Our target was a TPM domain-containing protein from Chitinophagales, or possibly just one domain of it. The site combined a helix, neighbouring β-strands and loops from both ends of the chain.

Here is the target: MAIPQTFLSSEDRELIVYAIREAEKQSPGEIRVYFERHCKIDPMGRAVQLFDKLKMNATAERSGILIYVAYIDHVFAIIGDEGINAKVPANFWDETKTVMQDFFQKGKFREGLVEGINLSGGQLSKFFTSGKLDKNEISDDIVMGDE

And here is the starting nanobody, numbered sequentially rather than by an antibody scheme: QVQLVESGGGLVQAGGSLRLSCAASGRTSSIIFMGWFRQAQGKEREFVATIIGSSGSTYYTNSVKGRFTISRDDATNTVYLQMNSLKPEDTAIYYCAAINGFFVRRGGWSYGVDYWGQGTQVTVSS

Every structure and outcome here came from prediction, and none was measured at the bench.

The nanobody began by binding mainly through CDR3. Its Phe102 and Val104 made backbone hydrogen bonds with the target's Phe35 and Val33, while Arg105 and Arg106 formed salt bridges with the target's Asp140 and Glu24. Edits were always made in the nanobody, on the best design so far, which I'll call the template.

The first mutant had isoleucine in place of Phe102 and tyrosine in place of Arg106, and it was predicted to bind far worse. Phe102 had rested against the target's Ile3, Phe7, Phe35 and Tyr71, and Arg106 had paired with Glu24. Tyrosine cannot form that salt bridge, but with two edits and no reliable pose, the cause stayed open.

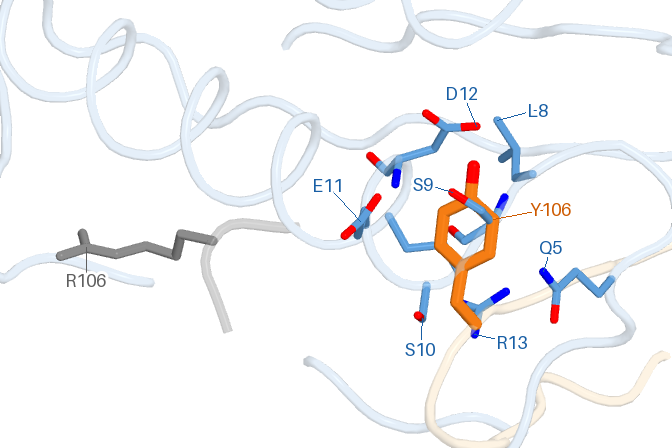
Tyrosine in place of Arg106, overlaid on the template's pose near target residues Leu8, Ser10 and Arg13, with the old side chain gray, the new one orange and the target blue. Only one of the repeated predictions is pictured each time, with dashes for its possible hydrogen bonds; some don't hold up in repeat predictions, and the text doesn't count them.

Next came leucine in place of Ile32 in CDR1, with alanine in place of Asn100 and lysine in place of Trp109 in CDR3. This mutant scored far below the template and could not be placed confidently. Ile32 had touched the target's Arg37, and Asn100 had only grazed the site. Trp109 had covered Ile3, Leu8, Arg13, Ile16 and Phe35, a largely hydrophobic patch that probably suited lysine poorly.

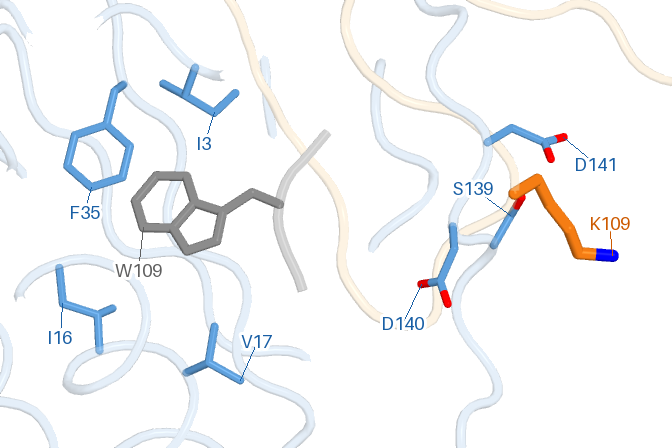
Lysine in place of Trp109, overlaid on the template's pose, with target residues Ile3, Ile16 and Phe35.

Tyrosine in place of Phe103, serine in place of Gly108 and glycine in place of Asp114 were together expected to reduce affinity sharply. In the template, Phe103 lay against the target's Arg32 and Tyr34, Gly108 brushed Val17, and Asp114 paired with Lys53. Added bulk or the lost charge could have mattered, but no dependable pose emerged to tell us.

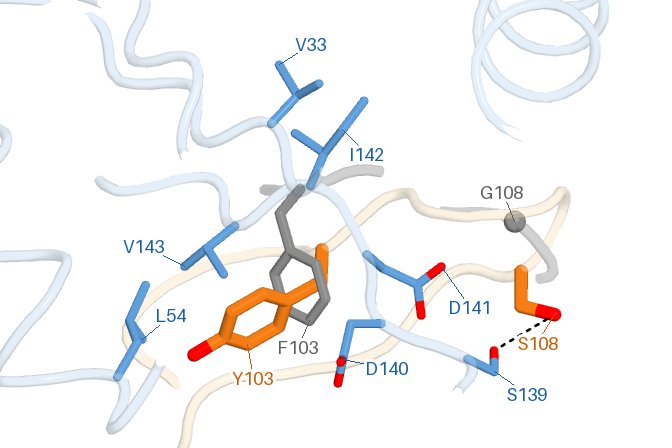
Tyrosine in place of Phe103 and serine in place of Gly108, with target residues Val33, Leu54 and Ile142.

Alanine in place of Asn100 and lysine in place of Trp109, now without the CDR1 edit, came out far behind in the prediction, again with an uncertain pose. So these two sufficed for the loss. Tryptophan's broad contact made its removal the likelier cause, although Asn100 might have helped shape the loop.

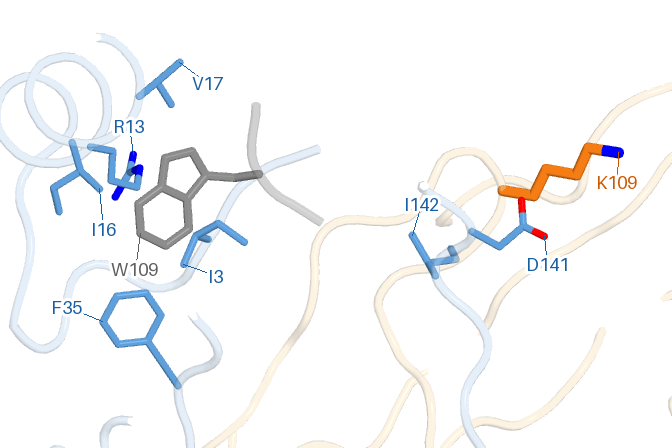
Lysine in place of Trp109, overlaid on the template's pose, with target residues Arg13, Ile16 and Phe35.

An all-aromatic set, tryptophan in place of Phe102 and phenylalanine in place of both Tyr111 and Tyr115, was predicted to be harmful. Tyr111 had lain on the target's Met1 and Ile3 and hydrogen-bonded to the Ala2 backbone, while Tyr115 had no lasting contact. The missing Tyr111 hydroxyl or the bigger ring at 102 may have been responsible, but the pose was too uncertain to say.

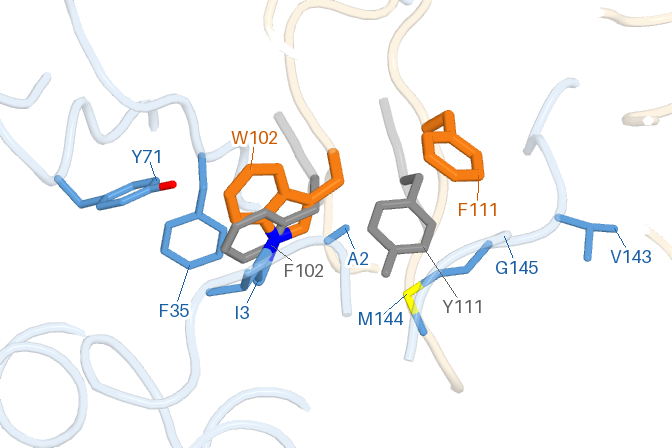
Tryptophan in place of Phe102 and phenylalanine in place of Tyr111, with target residues Ala2, Ile3, Phe35 and Tyr71.

With tyrosine in place of both Arg105 and Arg106, and leucine in place of Tyr111, the mutant scored far below the template and had no convincing pose. Neutral side chains could not keep the salt bridges to the target's Asp140 and Glu24, and leucine could not supply the hydrogen bond to Ala2.

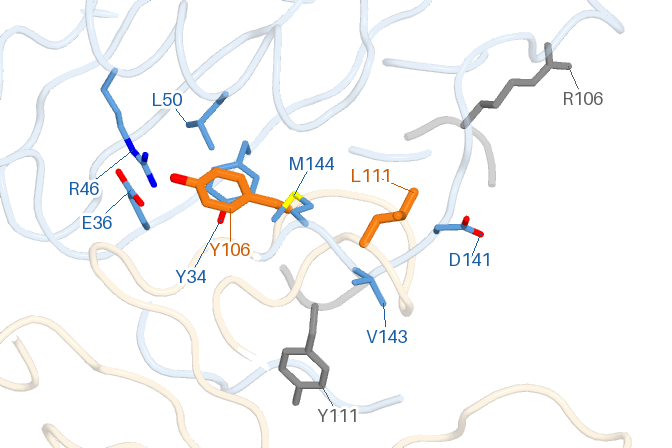
Tyrosine in place of Arg106 and leucine in place of Tyr111, overlaid on the template's pose, with target residues Tyr34, Glu36 and Val143.

Arginine in place of Phe33 in CDR1, with tyrosine in place of Phe102, was predicted to bind much worse. Phe33 had made no steady contact, whereas Phe102 sat in hydrophobic surroundings where a hydroxyl might have lacked a partner. With no trustworthy pose, that remained a guess.

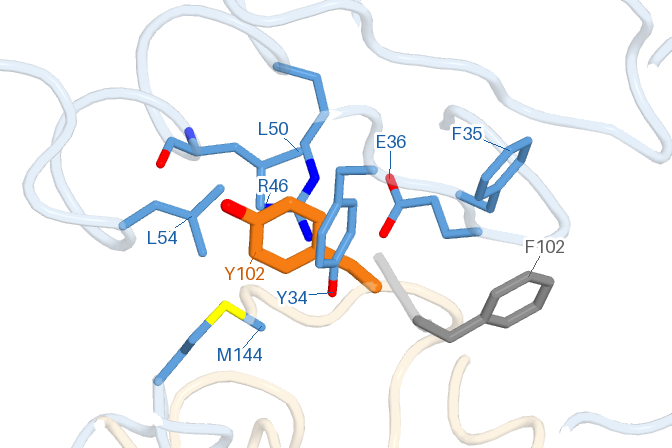
Tyrosine in place of Phe102, overlaid on the template's pose, with target residues Tyr34, Phe35 and Glu36.

A single edit, glutamate in place of Gly112, was expected to reduce affinity greatly. This CDR3 glycine had only skimmed the target's Tyr34 and Ile142, and the mutant found no settled position. Perhaps a charged side chain did not fit there, or the loop needed glycine's backbone freedom.

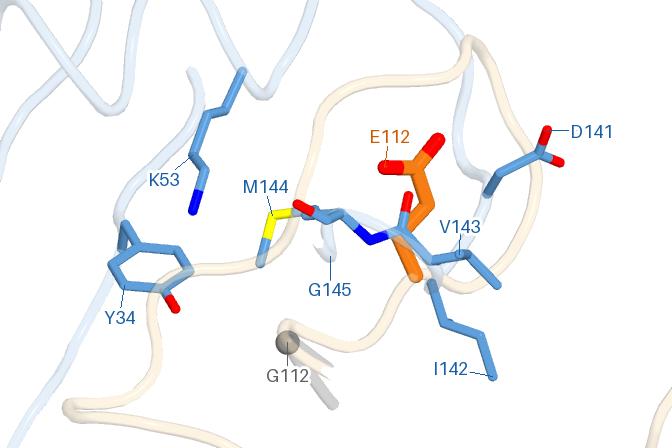
Glutamate in place of Gly112, overlaid on the template's pose, with target residues Tyr34, Lys53 and Ile142.

Aspartate in place of Ile52 in CDR2, with threonine in place of Tyr115 in CDR3, came out far ahead in the prediction and became the template. Neither position held a steady target contact before or after. Elsewhere, the nanobody's Phe33 and Tyr59 now reached the target's Ala2, while Val104 lost touch with Val17. Those small shifts hardly explained the gain, which may have come through loop shape.

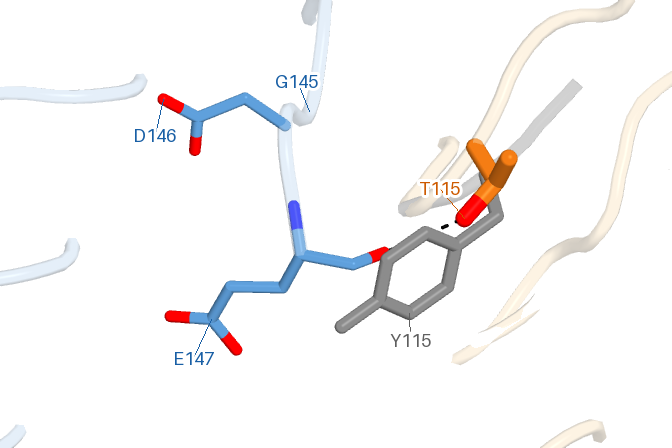
Threonine in place of Tyr115, with target residues Gly145, Asp146 and Glu147.

On this template, tryptophan in place of Phe33 and phenylalanine in place of Arg105 were predicted to be very harmful, leaving no clear pose. Phe33 had rested on the target's Ala2. Arg105 sat near the like-charged Arg32 but paired with Asp140, and losing that bridge may have outweighed any relief from repulsion.

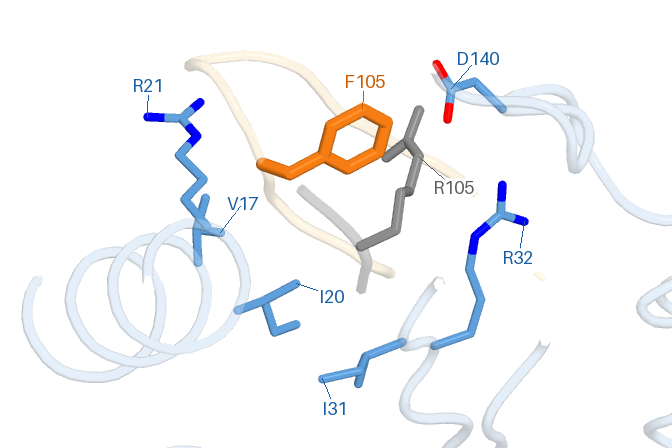
Phenylalanine in place of Arg105, overlaid on the template's pose, with target residues Arg32 and Asp140.

Glutamate in place of Phe33, by itself, was predicted to be harmless, scoring about level with the template. The ring's contact with the target's Ala2 dwindled to a light touch, which suggested it had contributed little. The edit was not carried forward.

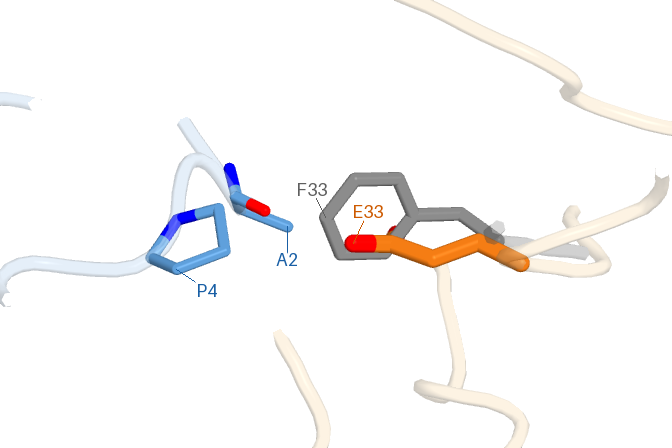
Glutamate in place of Phe33, with target residues Ala2 and Pro4.

Leucine in place of both Arg106 and Trp109 came out far behind in the prediction, without a credible pose. Leucine could not pair with the target's Glu24, nor match tryptophan's broad surface and its hydrogen bond to the Arg13 backbone. Hydrophobicity alone seemed insufficient for at least one of these positions.

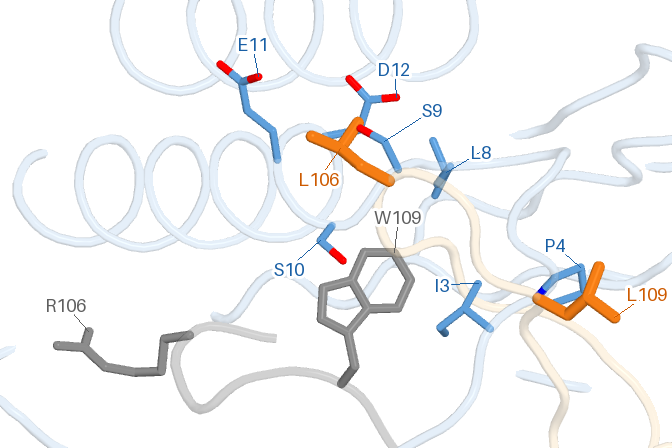
Leucine in place of Arg106 and Trp109, overlaid on the template's pose, with target residues Ile3, Leu8 and Ser10.

Tyrosine in place of both Phe102 and Gly108 was expected to reduce affinity steeply, and this mutant was not confidently docked either. The hydroxyl at 102 was again a suspect, but a large ring at 108, where glycine had just brushed the target's Val17, could equally have crowded the interface.

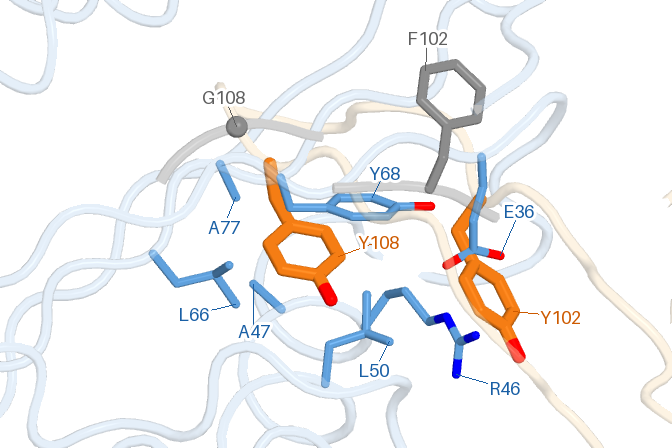
Tyrosine in place of Phe102 and Gly108, overlaid on the template's pose, with target residues Glu36, Leu50 and Tyr68.

Isoleucine in place of Phe102, this time alone, was predicted to bind better and became the template. It kept the backbone hydrogen bond and packing with the target's Phe35 while giving up Ile3, Pro4, Phe7 and Tyr71. Val104 regained Val17, though Tyr59 and Tyr111 lost contacts with Ala2, and Trp109 left Leu8. Isoleucine favors extended backbones, so it may have supported the strand pairing. This cast suspicion on the Arg106 edit in the first mutant, although the template had since changed.

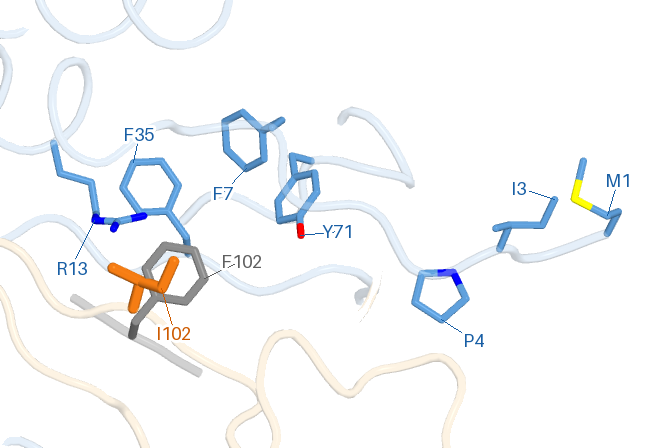
Isoleucine in place of Phe102, with target residues Ile3, Phe7, Phe35 and Tyr71.

Then came arginine in place of Asp52, leucine in place of Ile102 and phenylalanine in place of Arg105. The mutant scored far below the template, with its placement unresolved. Asp52 had no steady partner, but Ile102 had packed on the target's Phe35, and Arg105 had paired with Asp140. Losing that bridge was once more plausible as a cause, though not isolated.

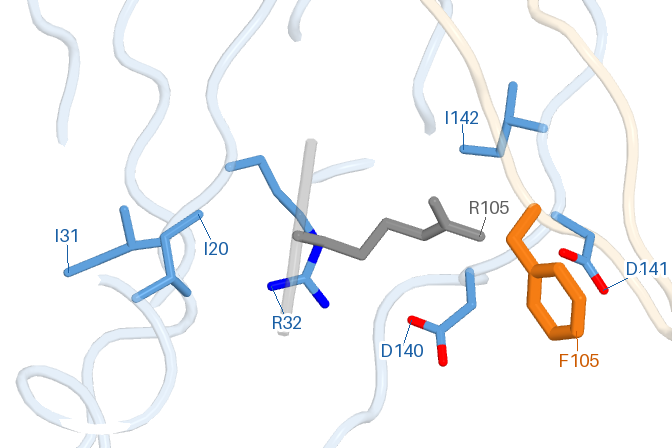
Phenylalanine in place of Arg105, overlaid on the template's pose, with target residues Arg32, Asp140 and Ile142.

Glutamate in place of Phe33, with isoleucine in place of both Asp52 and Tyr59 in CDR2, was expected to enhance affinity, and all three edits were kept. None of the old residues had held a steady contact. Now the pose shifted: Glu33 formed a salt bridge with the target's Arg13, Ile52 packed against that same arginine, Ile59 grazed Ser10, and Trp109 picked up Glu14. Glutamate alone had made little difference earlier, so any benefit from it probably depended on the accompanying edits or the newer template.

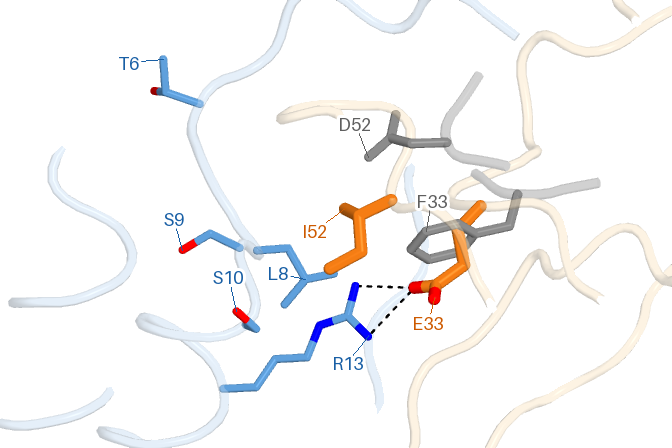
Isoleucine in place of Asp52 and glutamate in place of Phe33, with target residues Leu8, Ser10 and Arg13.

That mutant was the best overall, with a confidently modelled interface, and was predicted to bind far better than the start. It carried Glu33, Ile59, Ile102 and Thr115, with position 52 back at its original isoleucine.

Here is its sequence: QVQLVESGGGLVQAGGSLRLSCAASGRTSSIIEMGWFRQAQGKEREFVATIIGSSGSTIYTNSVKGRFTISRDDATNTVYLQMNSLKPEDTAIYYCAAINGIFVRRGGWSYGVDTWGQGTQVTVSS

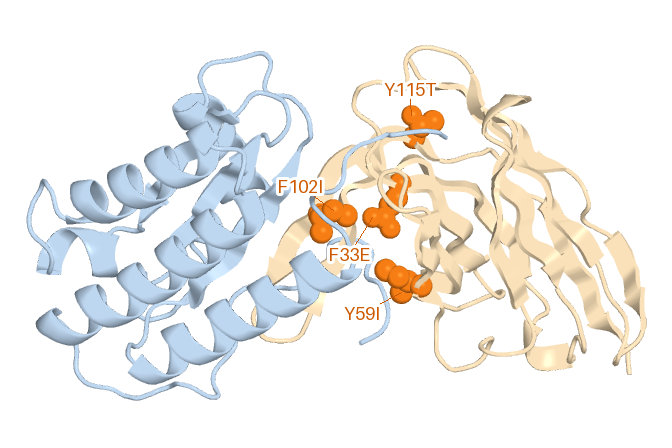
The final complex, with the target pale blue, the nanobody pale orange and side chains that differ from the start as orange spheres.

So what did this target want? The predictions favored a hydrophobic CDR3 stretch, Ile102, Phe103 and Val104, that paired by backbone with the target's Phe35 and Val33 and packed against Leu8, Tyr34, Ile16 and Val17. They favored arginines at 105 and 106, facing the target's Asp140, Glu24 and Asp134. Around the target's Arg13, they favored tryptophan at 109, an acid at 33 and a hydrophobic side chain at 52. Threonine at 115 stayed too, with no contact to explain it.

The predictions argued against glutamate at 112. More tentatively, since these edits came in groups, they discouraged neutralizing either arginine, replacing Trp109 or Tyr111, enlarging Gly108, or putting anything bigger than phenylalanine at 102.